Biochemist: Our target is a DUF493 domain-containing protein from Bacteroidota, and the binder is a nanobody.

Target sequence: MEDLEALLGRLREKLSEQSWPDVYFFKFIVPTDNEKIGMIYAMFDDSADIQMHESKSNKYTSVSIKTVMIDVESILDIYRKASKIEGIISL

Starting nanobody: QVQLVESGGGLVQPGGSLRLSCAASRSISSNNPMGWYRQAPGKERESVASHFPGDKLYYADSVKGRFTISRDNAKNTVYLQMNSLKPEDTAVYYCTTISRREWETSWGQGTQVTVSS

How does this design sit on the target?

Structural biologist: It has no reliable placement, so we can't say what its residues touch. Every structure and binding outcome here is a computer prediction, not a measurement. Each step is compared with the template, meaning the best design so far. Residues are numbered sequentially along each chain, not by an antibody scheme.

Biochemist: The first mutation is Y58G, removing an aromatic ring from CDR2. What happens?

Structural biologist: It ranks about the same, so the template stays. G58 only grazes target N34, and glycine has no side chain to build an interface with.

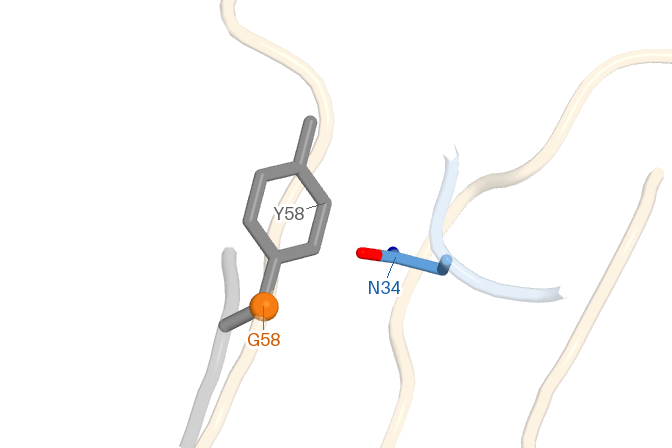
Y58G beside target N34, with the old side chain gray, the new residue orange and target residues blue. Here and below, any dashes link polar atoms that lie close in one sampled model; the text counts only contacts that most of the models share.

Biochemist: What about I98L, moving a side-chain branch in CDR3?

Structural biologist: That ranks lower and is dropped. The placement remains uncertain, so contacts can't explain why.

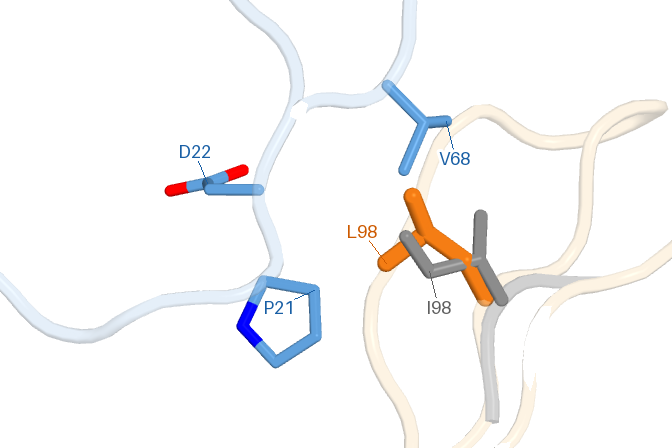
I98L with target P21, D22 and V68, the old binder overlaid on the new pose.

Biochemist: P33S+F52S+I98T+T105G puts smaller or more polar residues in all three loops. How does it fare?

Structural biologist: It ranks below the template, again without a dependable pose. Losing hydrophobic surface may hurt, but no single mutation can be blamed.

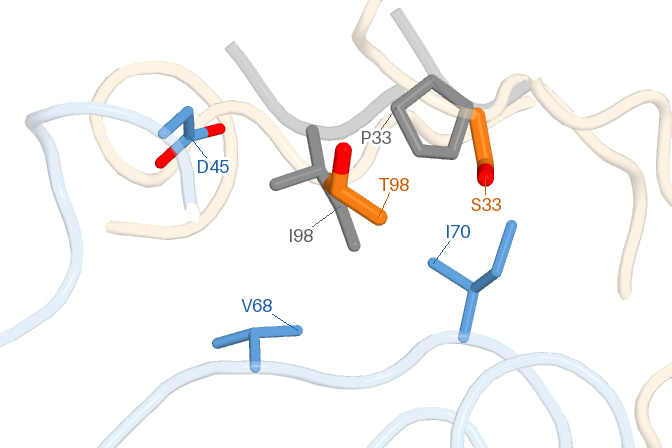
I98T and P33S with target D45, V68 and I70, the old binder overlaid on the new pose.

Biochemist: And N31R+D55G+R101S+E102G, which adds a positive charge to CDR1 and removes three charged side chains elsewhere?

Structural biologist: The ranking falls, so we keep the starting design. With no trustworthy placement, I can't tie that to any charge pairing.

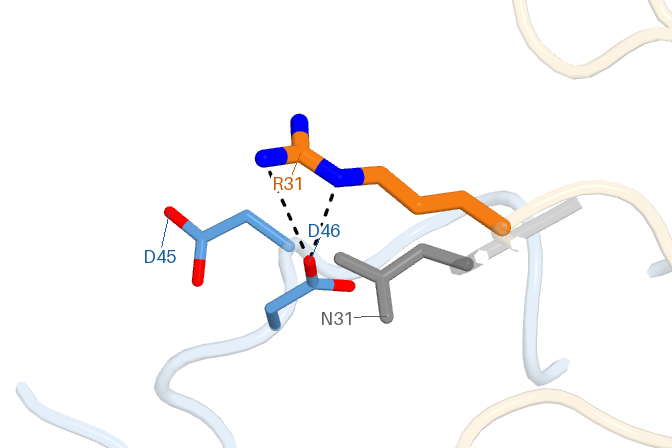
N31R with target D45 and D46.

Biochemist: N31H+Y58E+I98T+W103F puts histidine in CDR1, an acid in CDR2 and smaller residues in CDR3. Where does that land?

Structural biologist: Roughly level with the template, which stays. The pose is still unresolved, so the tie says little about these positions.

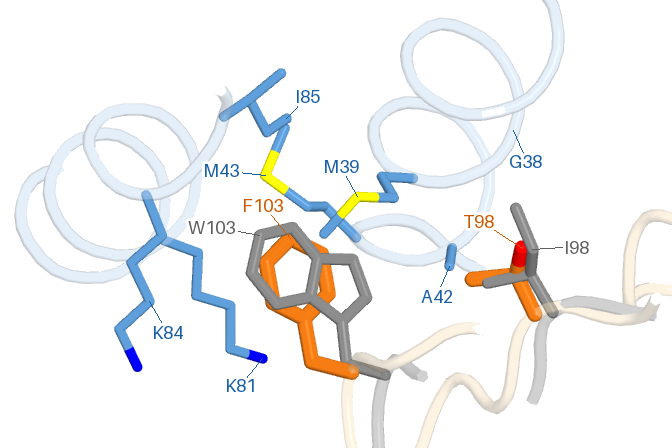
W103F and I98T with target G38, M39, A42, M43, K81, K84 and I85.

Biochemist: How about S50I+F52I+P53K+Y58V, all in CDR2?

Structural biologist: It ranks lower and is set aside. Two aromatic rings and a rigid proline are gone, but there is no credible interface to show which loss matters, if any.

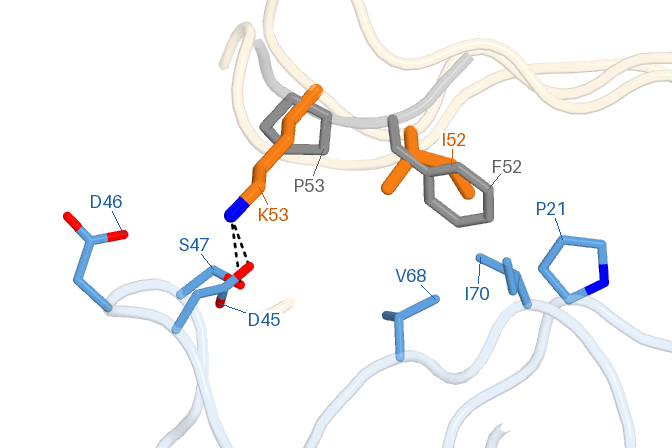
F52I and P53K with target P21, D45, D46, S47, V68 and I70, the old binder overlaid on the new pose.

Biochemist: Y58W exchanges the tyrosine for a larger aromatic. What follows?

Structural biologist: The design ranks far higher and becomes the template. It now has a defined pose, with W58 lying against target T32, N34, M52 and E54 and hydrogen bonding to E54. Tryptophan combines a broad flat surface with a hydrogen-bond donor, which probably suits this partly polar patch better than tyrosine or glycine does.

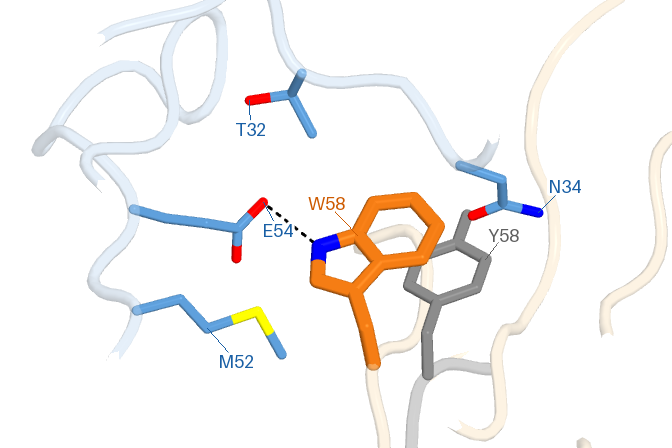
Y58W with target T32, N34, M52 and E54.

Biochemist: G54 in CDR2 makes no consistent contact with the target. What does G54K do?

Structural biologist: It ranks higher and joins W58 in the template. K54 rests against target D46 and hydrogen bonds to the backbone of D46 and A48. Lysine's length and positive tip likely let it reach an acidic loop that glycine cannot.

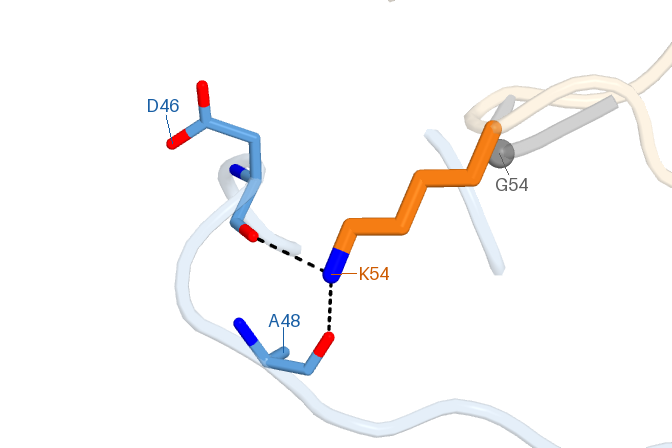
G54K with target D46 and A48.

Biochemist: N31 in CDR1 just brushes target D46. And N31L?

Structural biologist: This one ranks lower and isn't kept. L31 makes fuller contact with target D46, and binder S50 settles against target N34, so the contacts don't account for the decline.

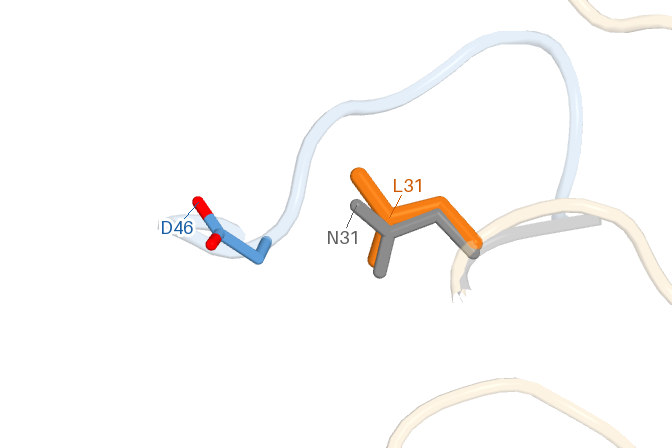
N31L with target D46.

Biochemist: Next is S50T+F52V+K56V+I98L. What do the old residues touch, and how does the set do?

Structural biologist: S50 and K56 hydrogen bond to target N34 and Q51, respectively. F52 covers target I37, G38, Y41 and M52, while I98 meets target E35, G38 and M39. The variant ranks far lower and is discarded, its pose no longer reliable. Valine may be too small to fill the phenylalanine's place, though any of the four mutations could contribute.

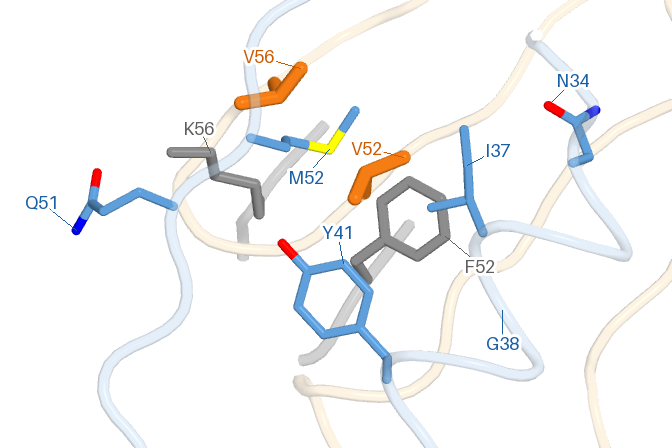
F52V and K56V with target N34, I37, G38, Y41, Q51 and M52.

Biochemist: R100 in CDR3 lies along target A42 and D45 and hydrogen bonds to the backbone of F44. What comes of R100A?

Structural biologist: A large drop in rank, so arginine stays. A100 reaches only target A42. Binder D61 gains a hydrogen bond to target N58, but in this template that apparently can't make up for losing the arginine's reach.

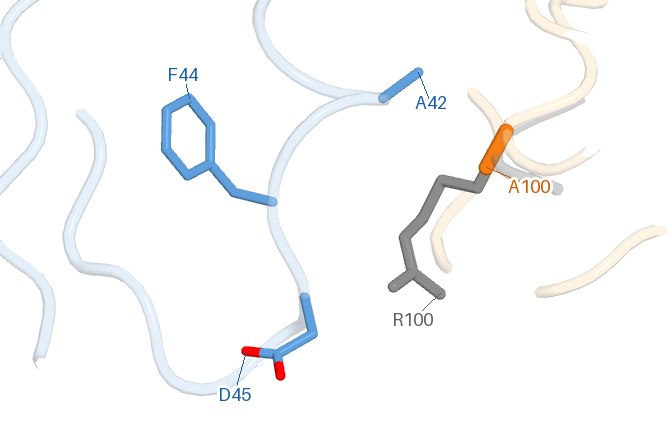
R100A with target A42, F44 and D45.

Biochemist: E102R reverses the charge of a CDR3 residue with no stable target contact. Does it matter?

Structural biologist: The ranking hardly moves, and E102 remains. Arginine finds no lasting partner either, which suggests that charge counts for little here.

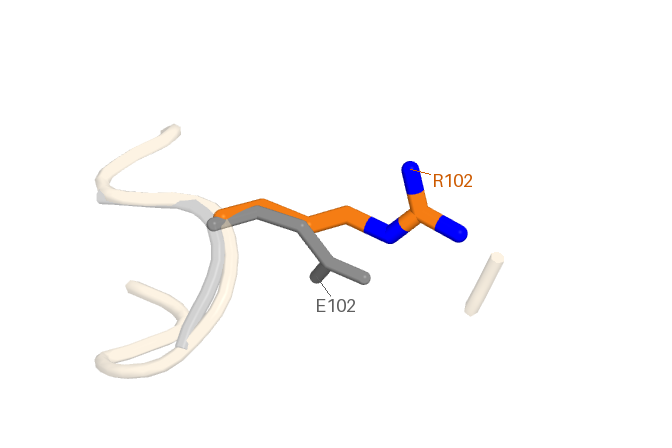
E102R, with no target residue near enough to draw.

Biochemist: P33 in CDR1 sits against target G38. How does P33Q compare?

Structural biologist: It ranks far lower and is rejected. Q33 only skims target N34 and G38. Binder S29, N31 and F52 pick up contacts, but framework W36 loses its backbone hydrogen bond to target N34, and framework Y37 lets go of target D33. Glutamine may be too long to sit so close to the helix, shifting the whole nanobody.

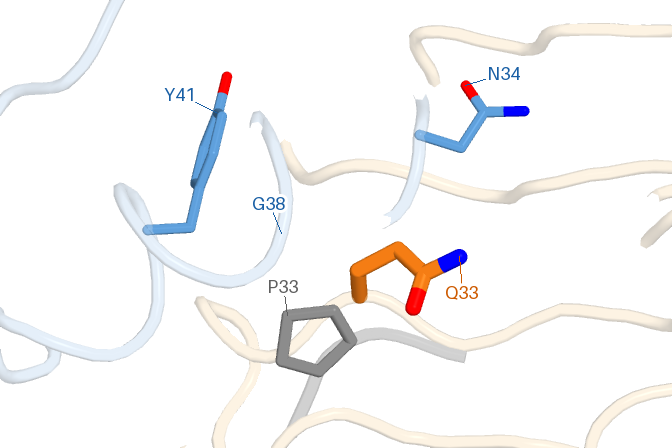
P33Q with target N34, G38 and Y41.

Biochemist: W103 in CDR3 spans target M39, A42, M43, K81, K84 and I85, and hydrogen bonds to the M39 backbone. What about W103L?

Structural biologist: That falls far below the template, so tryptophan is retained. Leucine still touches target M39, A42 and M43, but loses the hydrogen bond and the helix carrying K81 and K84. The same W36 and Y37 framework contacts vanish, despite gains at binder S47, F52 and R100. Bridging the two helices seems to take more than a medium-sized hydrophobic group.

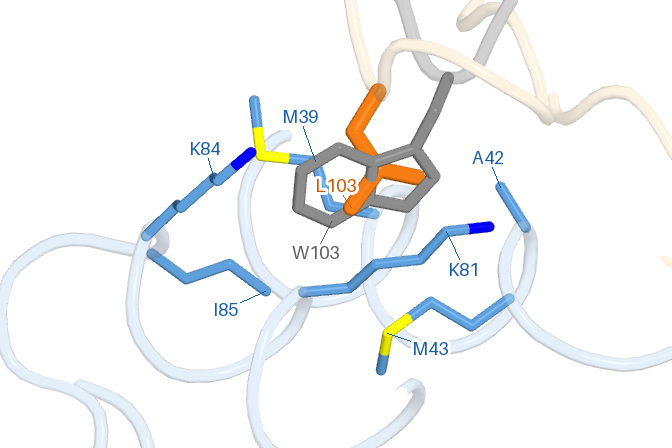
W103L with target M39, A42, M43, K81, K84 and I85.

Biochemist: Now N31L+N32D+P33S+I98V. Beforehand, N31 grazes target D46, N32 has no regular partner, P33 meets target G38, and I98 touches target E35, G38 and M39. The result?

Structural biologist: It ranks higher, and all four mutations enter the template. L31 lies against target D45 and D46, D32 still has no partner, and S33 lightly touches target G38 and Y41. V98 keeps target G38 and M39 but gives up E35. Smaller residues facing the helix might let CDR1 settle differently. No one mutation earns the credit, and N31L alone ranks lower, so its effect may depend on the others.

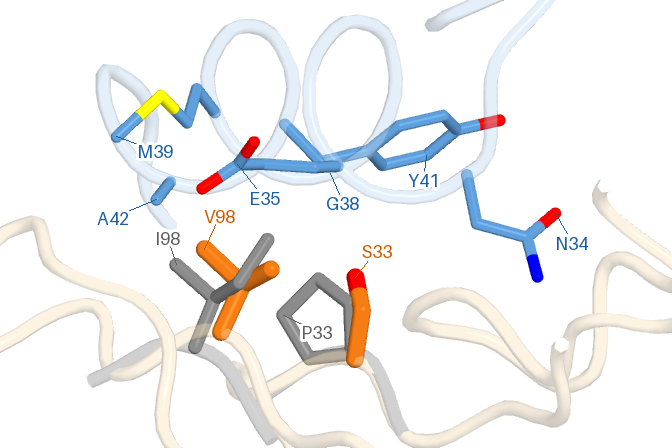
I98V and P33S with target N34, E35, G38, M39, Y41 and A42.

Biochemist: With S33 just skimming target G38 and Y41, what does S33D give?

Structural biologist: A far lower rank, so serine stays. D33 brushes target N34 and G38, and binder F52 gains contact with N34. However, binder L31 leaves target D45, and framework W36 and A49 lose their backbone hydrogen bonds to target N34. A charge is costly to bury without a partner, which may push the nanobody out of position.

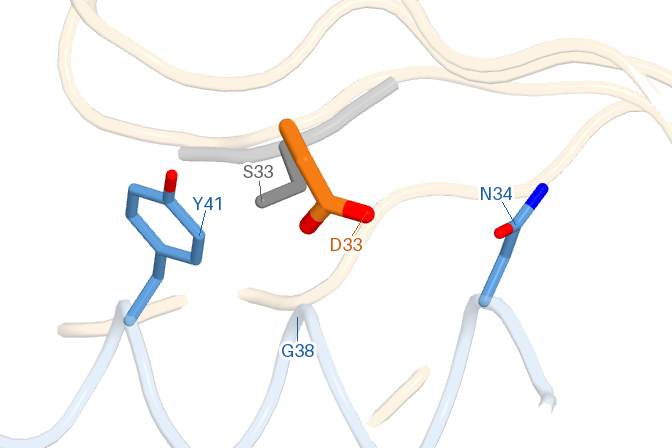
S33D with target N34, G38 and Y41.

Biochemist: R100A comes up again on this template, where R100 still touches target A42 and D45 and bonds to the F44 backbone. What happens here?

Structural biologist: It ranks about the same, and the template keeps R100. Alanine again holds only target A42, so the same local losses give a very different outcome. Perhaps binder L31, now touching target D45, makes the arginine less necessary, but the contacts don't settle that.

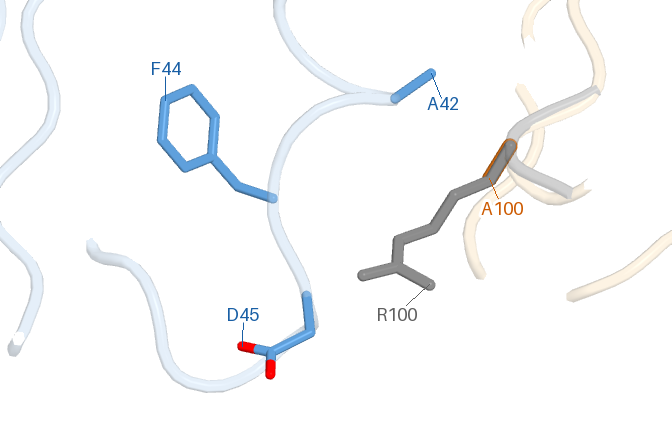
R100A with target A42, F44 and D45.

Biochemist: D55N neutralizes a CDR2 residue that has no persistent target contact. Any effect?

Structural biologist: The two designs essentially tie, leaving the template as it is. N55 doesn't engage the target either, so this charge probably contributes little.

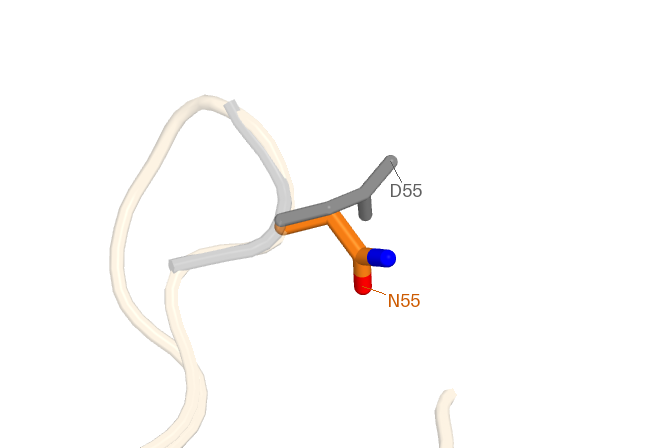
D55N, with no target residue near enough to draw.

Biochemist: T105 in CDR3 both touches and hydrogen bonds to target E35. How does T105L do?

Structural biologist: It ranks lower, so threonine is kept. Leucine still meets target E35 but has no hydroxyl, and losing that hydrogen bond beside a carboxylate is the likely cost.

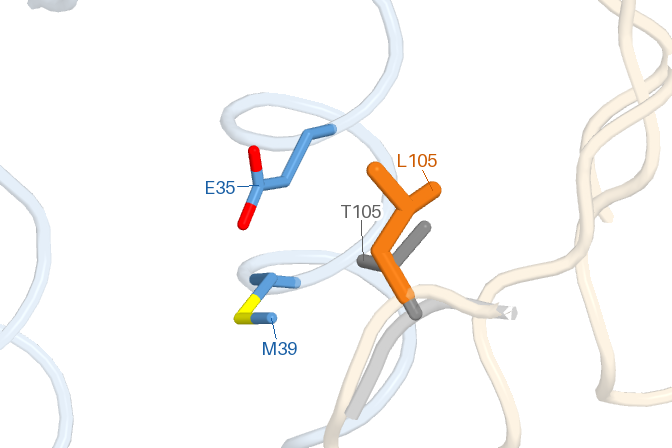
T105L with target E35 and M39.

Biochemist: Which design is best overall?

Structural biologist: The one carrying N31L+N32D+P33S+G54K+Y58W+I98V. It ranks far higher than the start and has a confidently predicted interface.

Its sequence: QVQLVESGGGLVQPGGSLRLSCAASRSISSLDSMGWYRQAPGKERESVASHFPKDKLWYADSVKGRFTISRDNAKNTVYLQMNSLKPEDTAVYYCTTVSRREWETSWGQGTQVTVSS

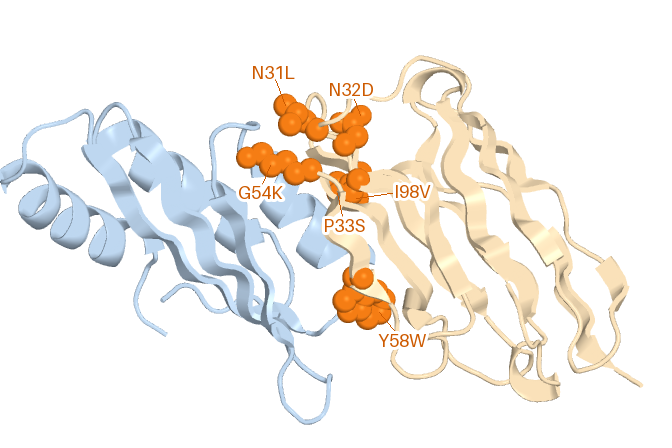
The whole final complex, with the target pale blue, the binder pale orange and side chains that differ from the start as orange spheres.

Biochemist: So what does this target want from a binder?

Structural biologist: The predictions favor two tryptophans: W58 against target T32, N34, M52 and E54, and W103 between the helices bearing target M39 and K81. Each supplies broad packing and a hydrogen bond. They also favor a long positive side chain at binder position 54, reaching the target's D46 loop, and a hydroxyl at binder position 105 for target E35.

Along the target helix, the best model places binder F52, P53 and V98 over the surface around target G38, M39 and Y41, though no step isolates their contributions to that interface. The framework takes part too, with W36, Y37, S47 and A49 hydrogen bonding around target D33 and N34. Binder L31 and R100 cover the edge near target D45, where their value appears to depend on the surrounding sequence.

The predictions argue against glutamine or aspartate at binder position 33, where compact, uncharged proline and serine both fit, and against leucine at 103 or 105. Changing charge at binder positions 55 and 102, which don't engage the target, makes little predicted difference.